# Shaping an antibody to a bacterial GYD family protein

An arginine on a loop, set beside a largely helical surface, is the landmark of this site on a bacterial GYD family protein. The binder is an antibody Fv, a pair of heavy and light variable domains. All structures and binding effects described here are computed, not measured.

Target sequence: MPTYVTLWKYTRDGLMDMKNTPERYEAVKKIISDAGGKLLSIYGLIGEYDVITIMEMPDEKVAASTVLRICSKGRIVSRTMTALSIDDFLKITKEV

Starting antibody: VH: QVQLQESGPGLVKPSQTLSLSCTVSGGSVNDGFYTWSWIRQYPGKGLEWIGYILDEDKIKYNPSLKSRITISQHTSENQFSLKLNSVTVADTAVYYCARREVIFGPADEFDIWGQGTMVTVSS VL: QSVLTQPPSASGSPGQSVTISCTGTSSDVEDLDGVSWYQHHPGKAPKLIISEVDKRPSGVPDRFSGSKSGNTASLTVSGLQAEDEAEYYCSSLDDNRNTVFGGGTKLTVL

The predicted pose of the binder on its target:
Amino acid sequence: MPTYVTLWKYTRDGLMDMKNTPERYEAVKKIISDAGGKLLSIYGLIGEYDVITIMEMPDEKVAASTVLRICSKGRIVSRTMTALSIDDFLKITKEV
Amino acid sequence: QVQLQESGPGLVKPSQTLSLSCTVSGGSVNDGFYTWSWIRQYPGKGLEWIGYILDEDKIKYNPSLKSRITISQHTSENQFSLKLNSVTVADTAVYYCARREVIFGPADEFDIWGQGTMVTVSS
Amino acid sequence: QSVLTQPPSASGSPGQSVTISCTGTSSDVEDLDGVSWYQHHPGKAPKLIISEVDKRPSGVPDRFSGSKSGNTASLTVSGLQAEDEAEYYCSSLDDNRNTVFGGGTKLTVL
């Protein structure tokens, strides 16, 4: 399955309910799993972004729909990147 | 449109188990964006939250009732259920099922409720 | 014992304004940042009327408003109408993230 890295930033409204983070974490794990994906890693960040997730998803349509639905309430915004394993990335750089 | 409907017996004898189901229509009980709650109102008292289910691995119970409660999800029937063991007259109430959004929505917003079902505990 | 205290009753005449209070324990000020209010007519399902202190869900008349000062949240019903006669409950999370409801306020329209 392809790997996606998403950087998340709380909006003003999202910052007002940060105490809900434990319930959100459990729900995000379920949402990704139900979509046929897997949450590989999640970290809280210090700086411009607030959370980073690394996940496998079946394809970019499933990844996009999941991220957009999470953002749909206006409490969090995101930037998503497709990621390659370091081994696959190095294979590609050898063919350049 | 999502709708919730409670079902179960209206009369239960003391010391027995109260069993209720909530049927979800127009949506999925397995939708990870929501938790599914049981809430009751005892005559002469206010509302009391009983507990919620996200899935079989994440369930939360009101500590005052925890030893007697089981909440379960039944995805094939699109339902979730409540079992309350060892009932007494104090468990006589109107029982509601309700939905709450958990992904970046308001923390304490039960946006959709069932109509409620009256349960009387009496000999 | 409820951690959210409401007056047991309130009243007003048609067209007037009434404010119902909901007071948390002194250590729980941040808990009221997510406070919600429910209108409950006997025999019907409770209805969410205010979320997150002051936000009205779609379909709730603008004569319902919410506010917060310190550890006290307030629901104000302006332009009272007969159908506003109901029980009103505030709700929030306690320190263990369990849902709690206030004791309820019976609003009478005189």

Heavy-chain residues carry the prefix H: and light-chain residues L:, while target residues, such as that arginine, R75, have none. Numbering is sequential along each chain. Each round makes replacements in the parent sequence, the best design so far, and is compared with it.

## The heavy chain and the patch around I31 and I70

Problem: What does H:F33E + H:Y52H do in round 1? H:F33, in CDR-H1, rests against I31, R69 and I70, while H:Y52, in CDR-H2, grazes E23.

Solution: The pair comes out behind in the prediction. H:E33 forms a salt bridge with R69 but leaves the isoleucines, H:H52 finds no steady partner, and L:R97 slips off K19. Lost hydrophobic contact is a plausible cost.

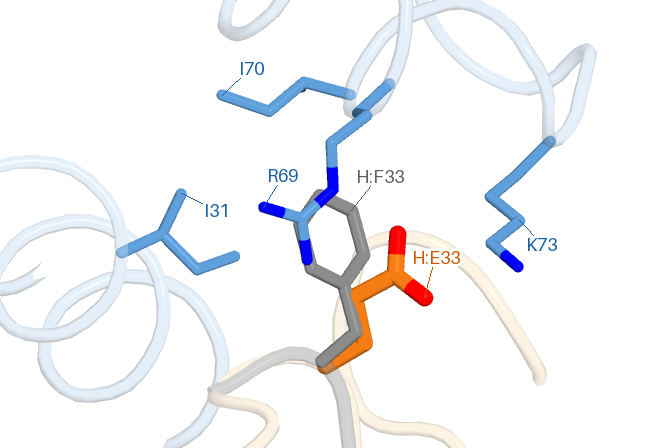
H:F33E near I31, R69, I70 and K73, with the old side chain gray, the new one orange and target residues blue. Here and below, any dashes link polar atoms that lie close in one sampled model; only those that persist from model to model count as bonds in the text.

Problem: How does round 2 fare with H:G32L + H:F33D? H:G32 lightly touches A27, K30 and I31, next to the ring of H:F33.

Solution: It falls far behind in the prediction, with no reliable binding arrangement. Leucine may crowd the helix, and aspartate is a poor partner for isoleucines, but the effects cannot be separated.

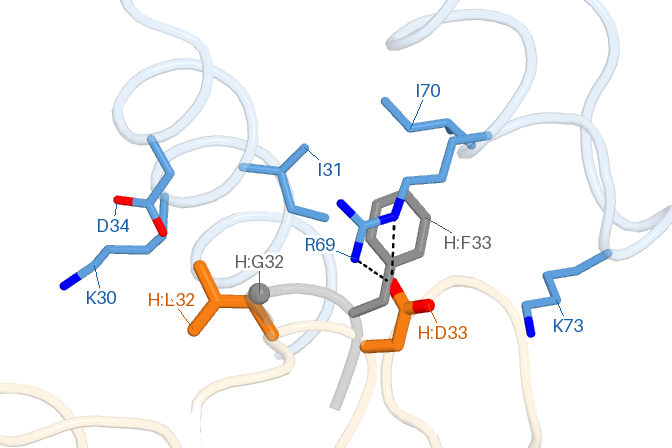
H:G32L + H:F33D with K30, I31, D34, R69, I70 and K73.

Problem: Round 3 tries H:F33E alone. What follows when the ring against I31, R69 and I70 becomes an acid?

Solution: The variant comes out far behind in the prediction. H:E33 again pairs with R69, and L:R97 shifts from K19 to P22. An exposed salt bridge apparently cannot make up for covering the isoleucines. The contacts do not explain the milder loss in round 1.

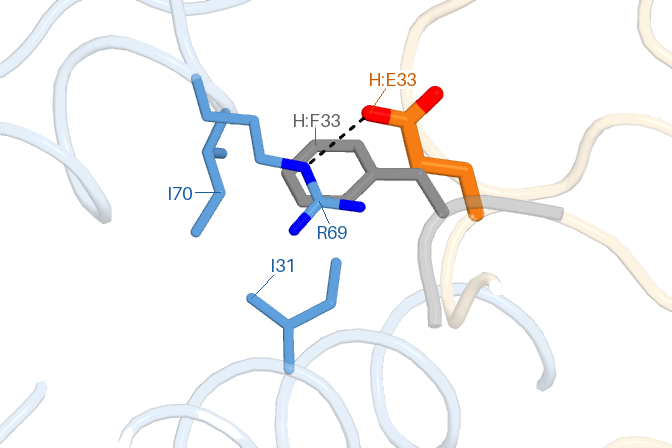
H:F33E with I31, R69 and I70.

Problem: H:I103, in CDR-H3, meets A27, I31 and I70, sharing the isoleucines with H:F33. What comes of H:F33N + H:I103L in round 4?

Solution: The prediction puts it behind the parent sequence. H:N33 only brushes I31 and K73, while H:L103 keeps I31 and I70 but loses A27. Both replacements probably thin the nonpolar cover.

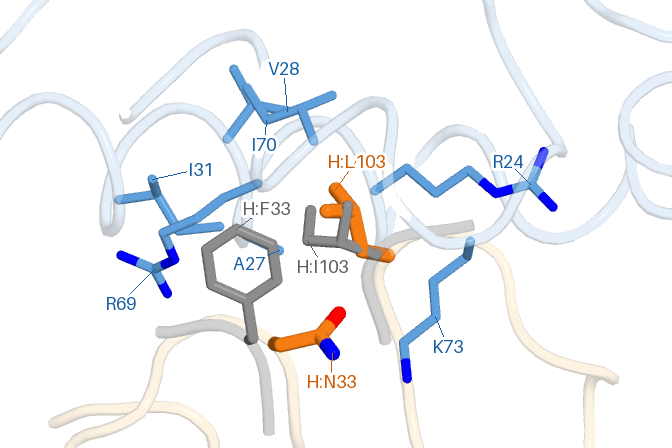
H:F33N + H:I103L with R24, A27, V28, I31, R69, I70 and K73.

## The heavy-chain loops from K30 to R75

Problem: What about H:D31P + H:F104W in round 5? H:D31 forms a salt bridge with R69. H:F104 lies against Y10, R24, I70, R75 and I76, and its backbone hydrogen-bonds to R75.

Solution: This comes out far behind in the prediction, and the complex is uncertain. Proline removes a charge and restricts the backbone, while tryptophan may be too bulky for CDR-H3's tip.

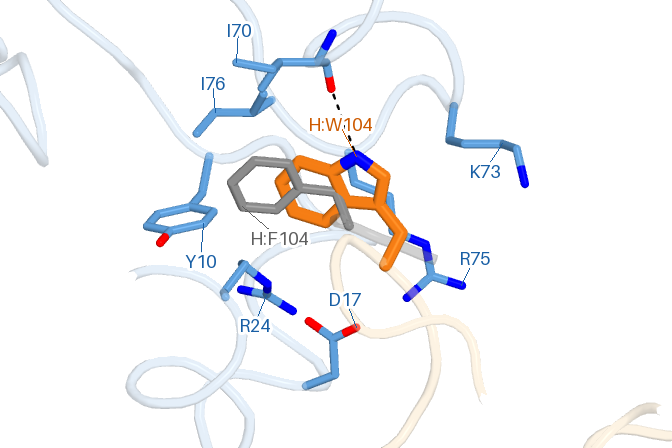
H:F104W with Y10, D17, R24, I70, K73, R75 and I76.

Problem: Round 6 makes H:I103F + H:G105D. H:I103 sits against A27, I31 and I70, and H:G105 skims D17, N20, R24 and R75. How does the loop respond?

Solution: The design ends far behind in the prediction, without a dependable placement. Although aspartate could complement the arginines, both side chains grow where space may be short.

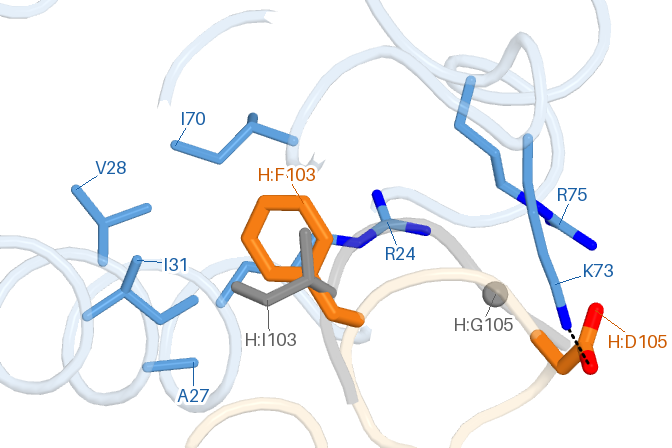
H:I103F + H:G105D with R24, A27, V28, I31, I70, K73 and R75.

Problem: H:D55, in CDR-H2, leans on K30. What does H:D55E change in round 7?

Solution: It comes out about level in the prediction, and the parent sequence stays. H:E55 still meets K30, H:L54 reaches A27, and H:K58 gains a salt bridge with E26. Either acid seems to suit the lysine, and extra contacts need not bring an advantage.

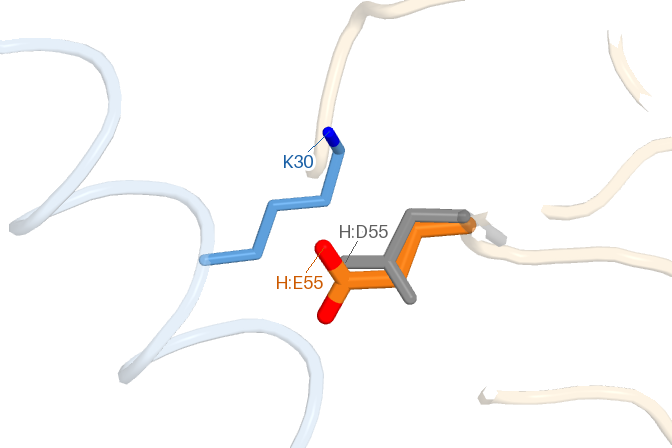
H:D55E with K30.

Problem: Round 8 combines H:N30T + H:F33L. H:N30 hydrogen-bonds to K30, including through backbone, and H:F33 covers I31, R69 and I70. What is the effect?

Solution: The prediction leaves the pair far behind, with no trustworthy fit. Threonine may not reproduce asparagine's hydrogen bonding, and leucine, though hydrophobic, lacks the ring's broad face.

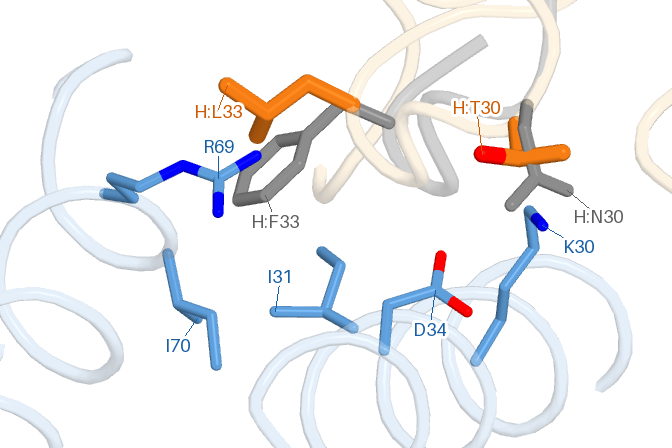
H:N30T + H:F33L with K30, I31, D34, R69 and I70.

Problem: What happens in round 9 with H:F33W + H:F104Y, at the ring beside I31 and R69 and the ring beside R24 and R75?

Solution: The variant lands far behind in the prediction and has no clear docking position. Both residues stay aromatic, but added bulk and polar groups may fit poorly at either site.

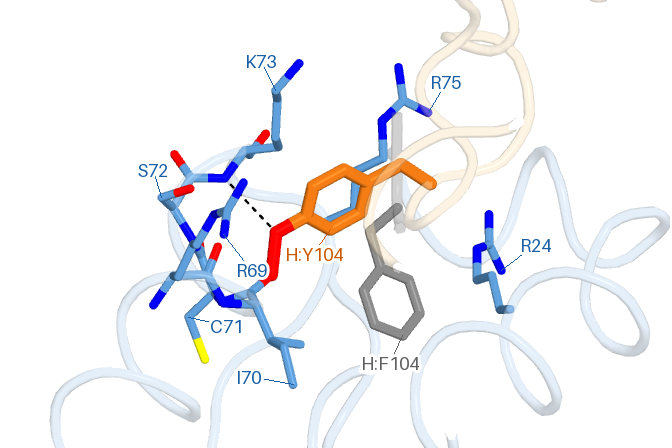
H:F104Y with R24, R69, I70, C71, S72, K73 and R75.

## The light chain and its heavy-chain neighbors

Problem: How does H:P106L + L:R97I do in round 10? H:P106 grazes R75. L:R97, in CDR-L3, lies along K19, N20 and E23, hydrogen-bonding to N20 and the K19 backbone and forming a salt bridge with E23.

Solution: It comes out far behind in the prediction, with the binding arrangement unresolved. Isoleucine cannot make arginine's polar contacts, and losing proline may loosen CDR-H3.

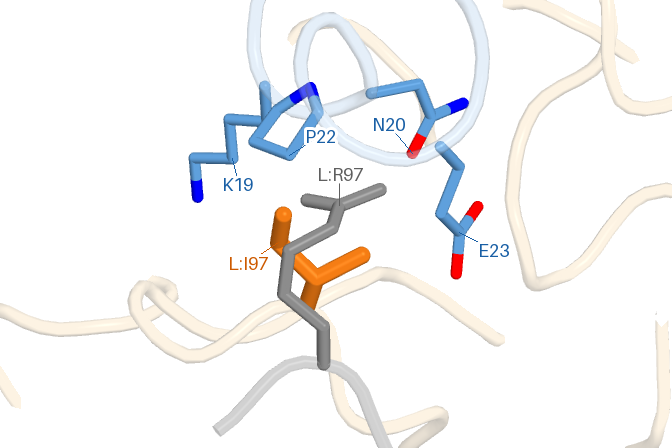
L:R97I with K19, N20, P22 and E23.

Problem: Round 11 makes H:G32S + H:F33I, at the glycine near A27, K30 and I31 and the ring against I31, R69 and I70. Where does it land?

Solution: Far behind in the prediction, with no convincing complex. Even serine may intrude where glycine sits, and branched isoleucine may cover the patch poorly.

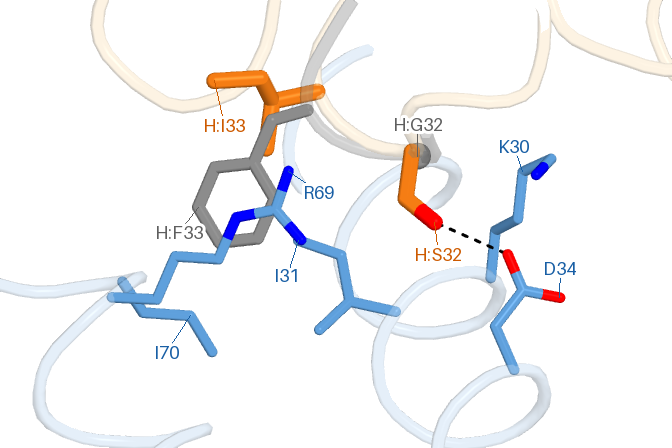
H:G32S + H:F33I with K30, I31, D34, R69 and I70.

Problem: H:V102 brushes R24 and A27. L:E52, in CDR-L2, forms a salt bridge with R75 but lies near the like-charged D17. What does H:V102W + L:E52K yield in round 12?

Solution: The pair trails far behind in the prediction and cannot be placed reliably. Lysine might suit D17 but would repel R75, and tryptophan may crowd the helix.

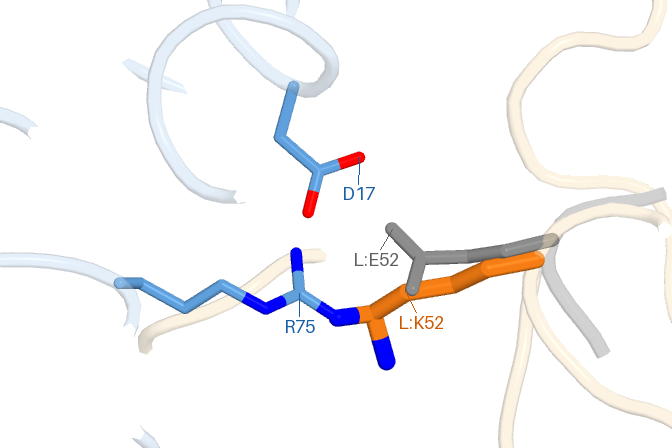
L:E52K with D17 and R75.

Problem: Round 13 tries H:Y34F + L:G34H. H:Y34 lightly touches R69, and L:G34, in CDR-L1, has no steady target contact. What results?

Solution: The pair comes out far ahead in the prediction and becomes the parent sequence. H:F34 still only grazes R69, whereas L:H34 rests against D17 and hydrogen-bonds to it. H:Y52 gains a hydrogen bond to E23 and H:L54 reaches A27, while H:F104 leaves I70 and L:R97 loosens from E23 and the K19 backbone. Histidine plausibly fills a gap with a partner for the acid, though neither replacement is tested alone.

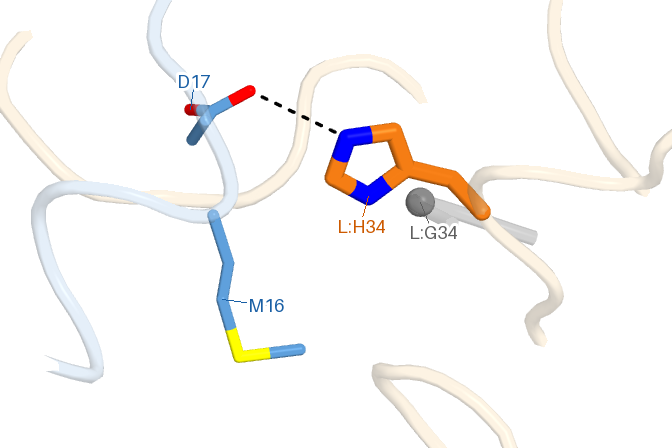
L:G34H with M16 and D17.

Problem: L:R97 now forms a salt bridge with D17 and lies against K19. What does L:R97G do in round 14?

Solution: This replacement comes out far behind in the prediction. L:G97 has no lasting contact, and a new salt bridge from L:D95 to K19 does not compensate. Together with round 10, this suggests that the polar surface favors arginine's reach and charge.

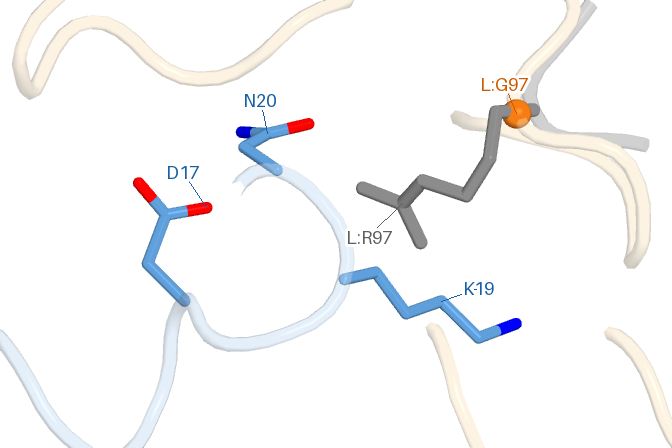
L:R97G with D17, K19 and N20.

Problem: How does H:G32S + L:E52K fare in round 15? H:G32 still skims A27, K30 and I31, and L:E52 pairs with R75.

Solution: The prediction places it far behind, with no settled binding position. Crowding at the helix and repulsion from R75 are both plausible, and each replacement has appeared only in combinations.

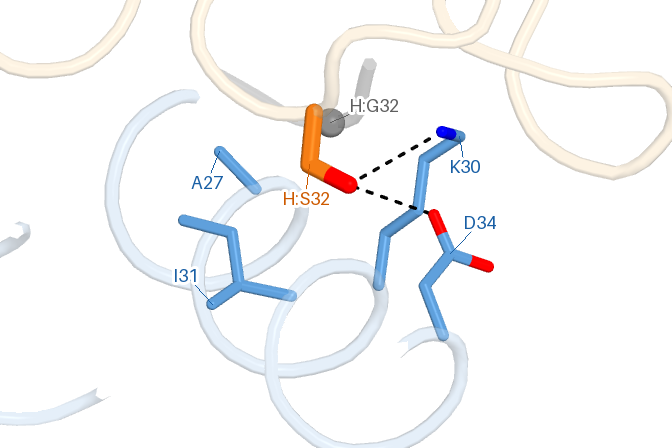
H:G32S with A27, K30, I31 and D34.

## CDR-H3 beside N20, R24 and R75

Problem: H:F104 now contacts Y10, R24, R75 and I76. What follows from H:F104G in round 16?

Solution: Glycine comes out ahead in the prediction and joins the parent sequence. The H:G104 backbone hydrogen-bonds to R75. H:V102 settles against R24 with a backbone hydrogen bond, H:F33 reaches K73, and H:I103 loses contact with R24. Removing the ring probably lets the loop sit better, consistent with the setbacks for pairs containing tryptophan or tyrosine here.

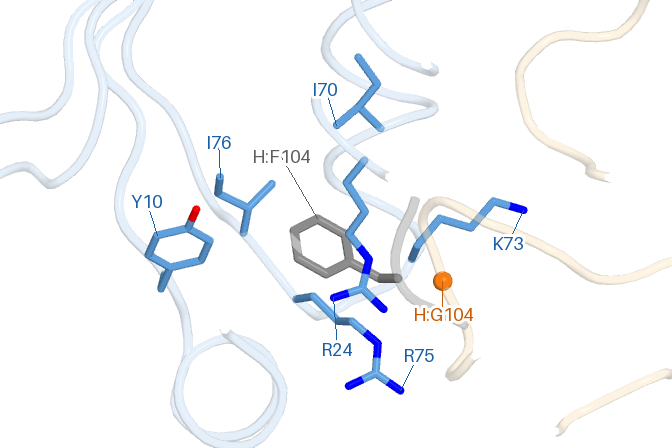
H:F104G with Y10, R24, I70, K73, R75 and I76.

Problem: Round 17 makes H:E101L + H:G104R. H:E101 lies against K73 in a salt bridge, and H:G104 makes its backbone bond to R75. What is the outcome?

Solution: The design drops far behind in the prediction, its placement uncertain. Leucine removes the charge partner for K73, and arginine brings bulk and positive charge near R24 and R75. Either could be responsible.

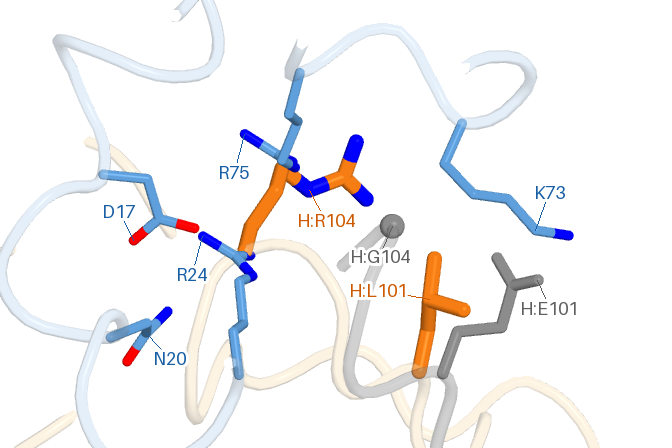
H:E101L + H:G104R, laid onto the parent's pose, with D17, N20, R24, K73 and R75.

Problem: H:A107, in CDR-H3, and L:L93, in CDR-L3, each graze N20. What does H:A107P + L:L93V bring in round 18?

Solution: In the prediction this pair comes out ahead, and both replacements are kept. H:P107 nestles against N20, while L:V93 has no steady target contact. L:H34 gains a hydrogen bond to N20 and H:I103 returns to R24, though L:K55 loses its salt bridge with D13. Proline may steady the loop and valine may make room, but their shares are unknown.

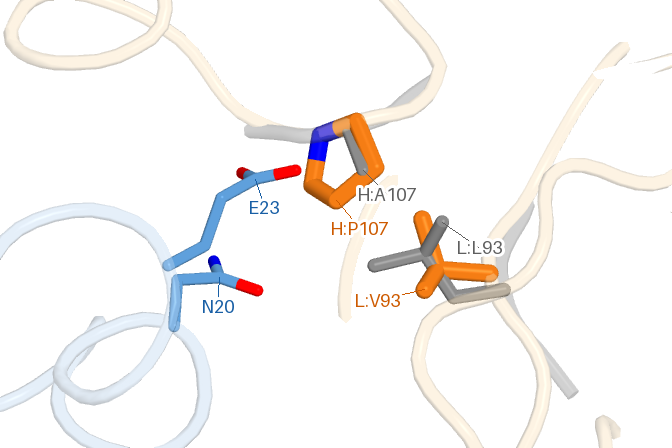
H:A107P + L:L93V with N20 and E23.

## What the target wants

The best design carries H:Y34F + H:F104G + H:A107P + L:G34H + L:L93V. It comes out far ahead of the start in the prediction, with a confidently modelled interface.

Final antibody: VH: QVQLQESGPGLVKPSQTLSLSCTVSGGSVNDGFFTWSWIRQYPGKGLEWIGYILDEDKIKYNPSLKSRITISQHTSENQFSLKLNSVTVADTAVYYCARREVIGGPPDEFDIWGQGTMVTVSS VL: QSVLTQPPSASGSPGQSVTISCTGTSSDVEDLDHVSWYQHHPGKAPKLIISEVDKRPSGVPDRFSGSKSGNTASLTVSGLQAEDEAEYYCSSVDDNRNTVFGGGTKLTVL

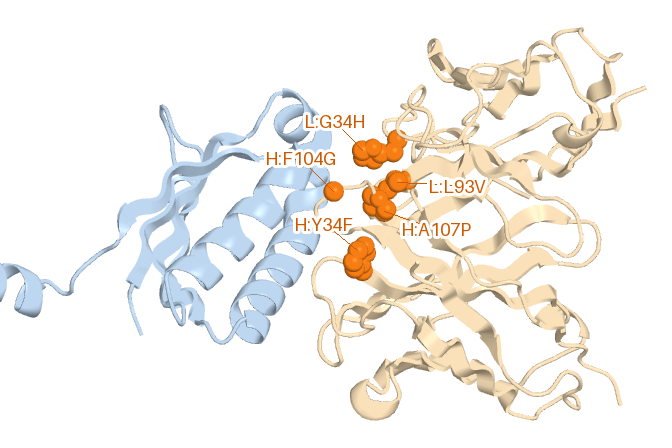
The whole final complex, with the target pale blue, the antibody pale orange and side chains that differ from the start as orange spheres.

The predictions favor hydrophobic cover for the patch around I31 and I70, supplied by H:F33 and H:I103. Around it they favor matched charges: H:D31 with R69, H:E101 with K73, L:E52 with R75 and H:R100 with E23. H:N30 hydrogen-bonds to K30, and either acid serves at H:55.

Near R24 and R75, they favor a slim CDR-H3 that hydrogen-bonds through its backbone, with glycine at H:104 and H:105. Around D17, K19 and N20, the favored arrangement has polar side chains at L:H34 and L:R97, with H:P107 alongside.

The clearest things to avoid, each predicted from a single replacement, are trading the H:F33 ring for an acid and removing the L:R97 side chain. Paired replacements also caution against any side chain at H:32, extra bulk at the tip of CDR-H3 and a positive charge facing R75.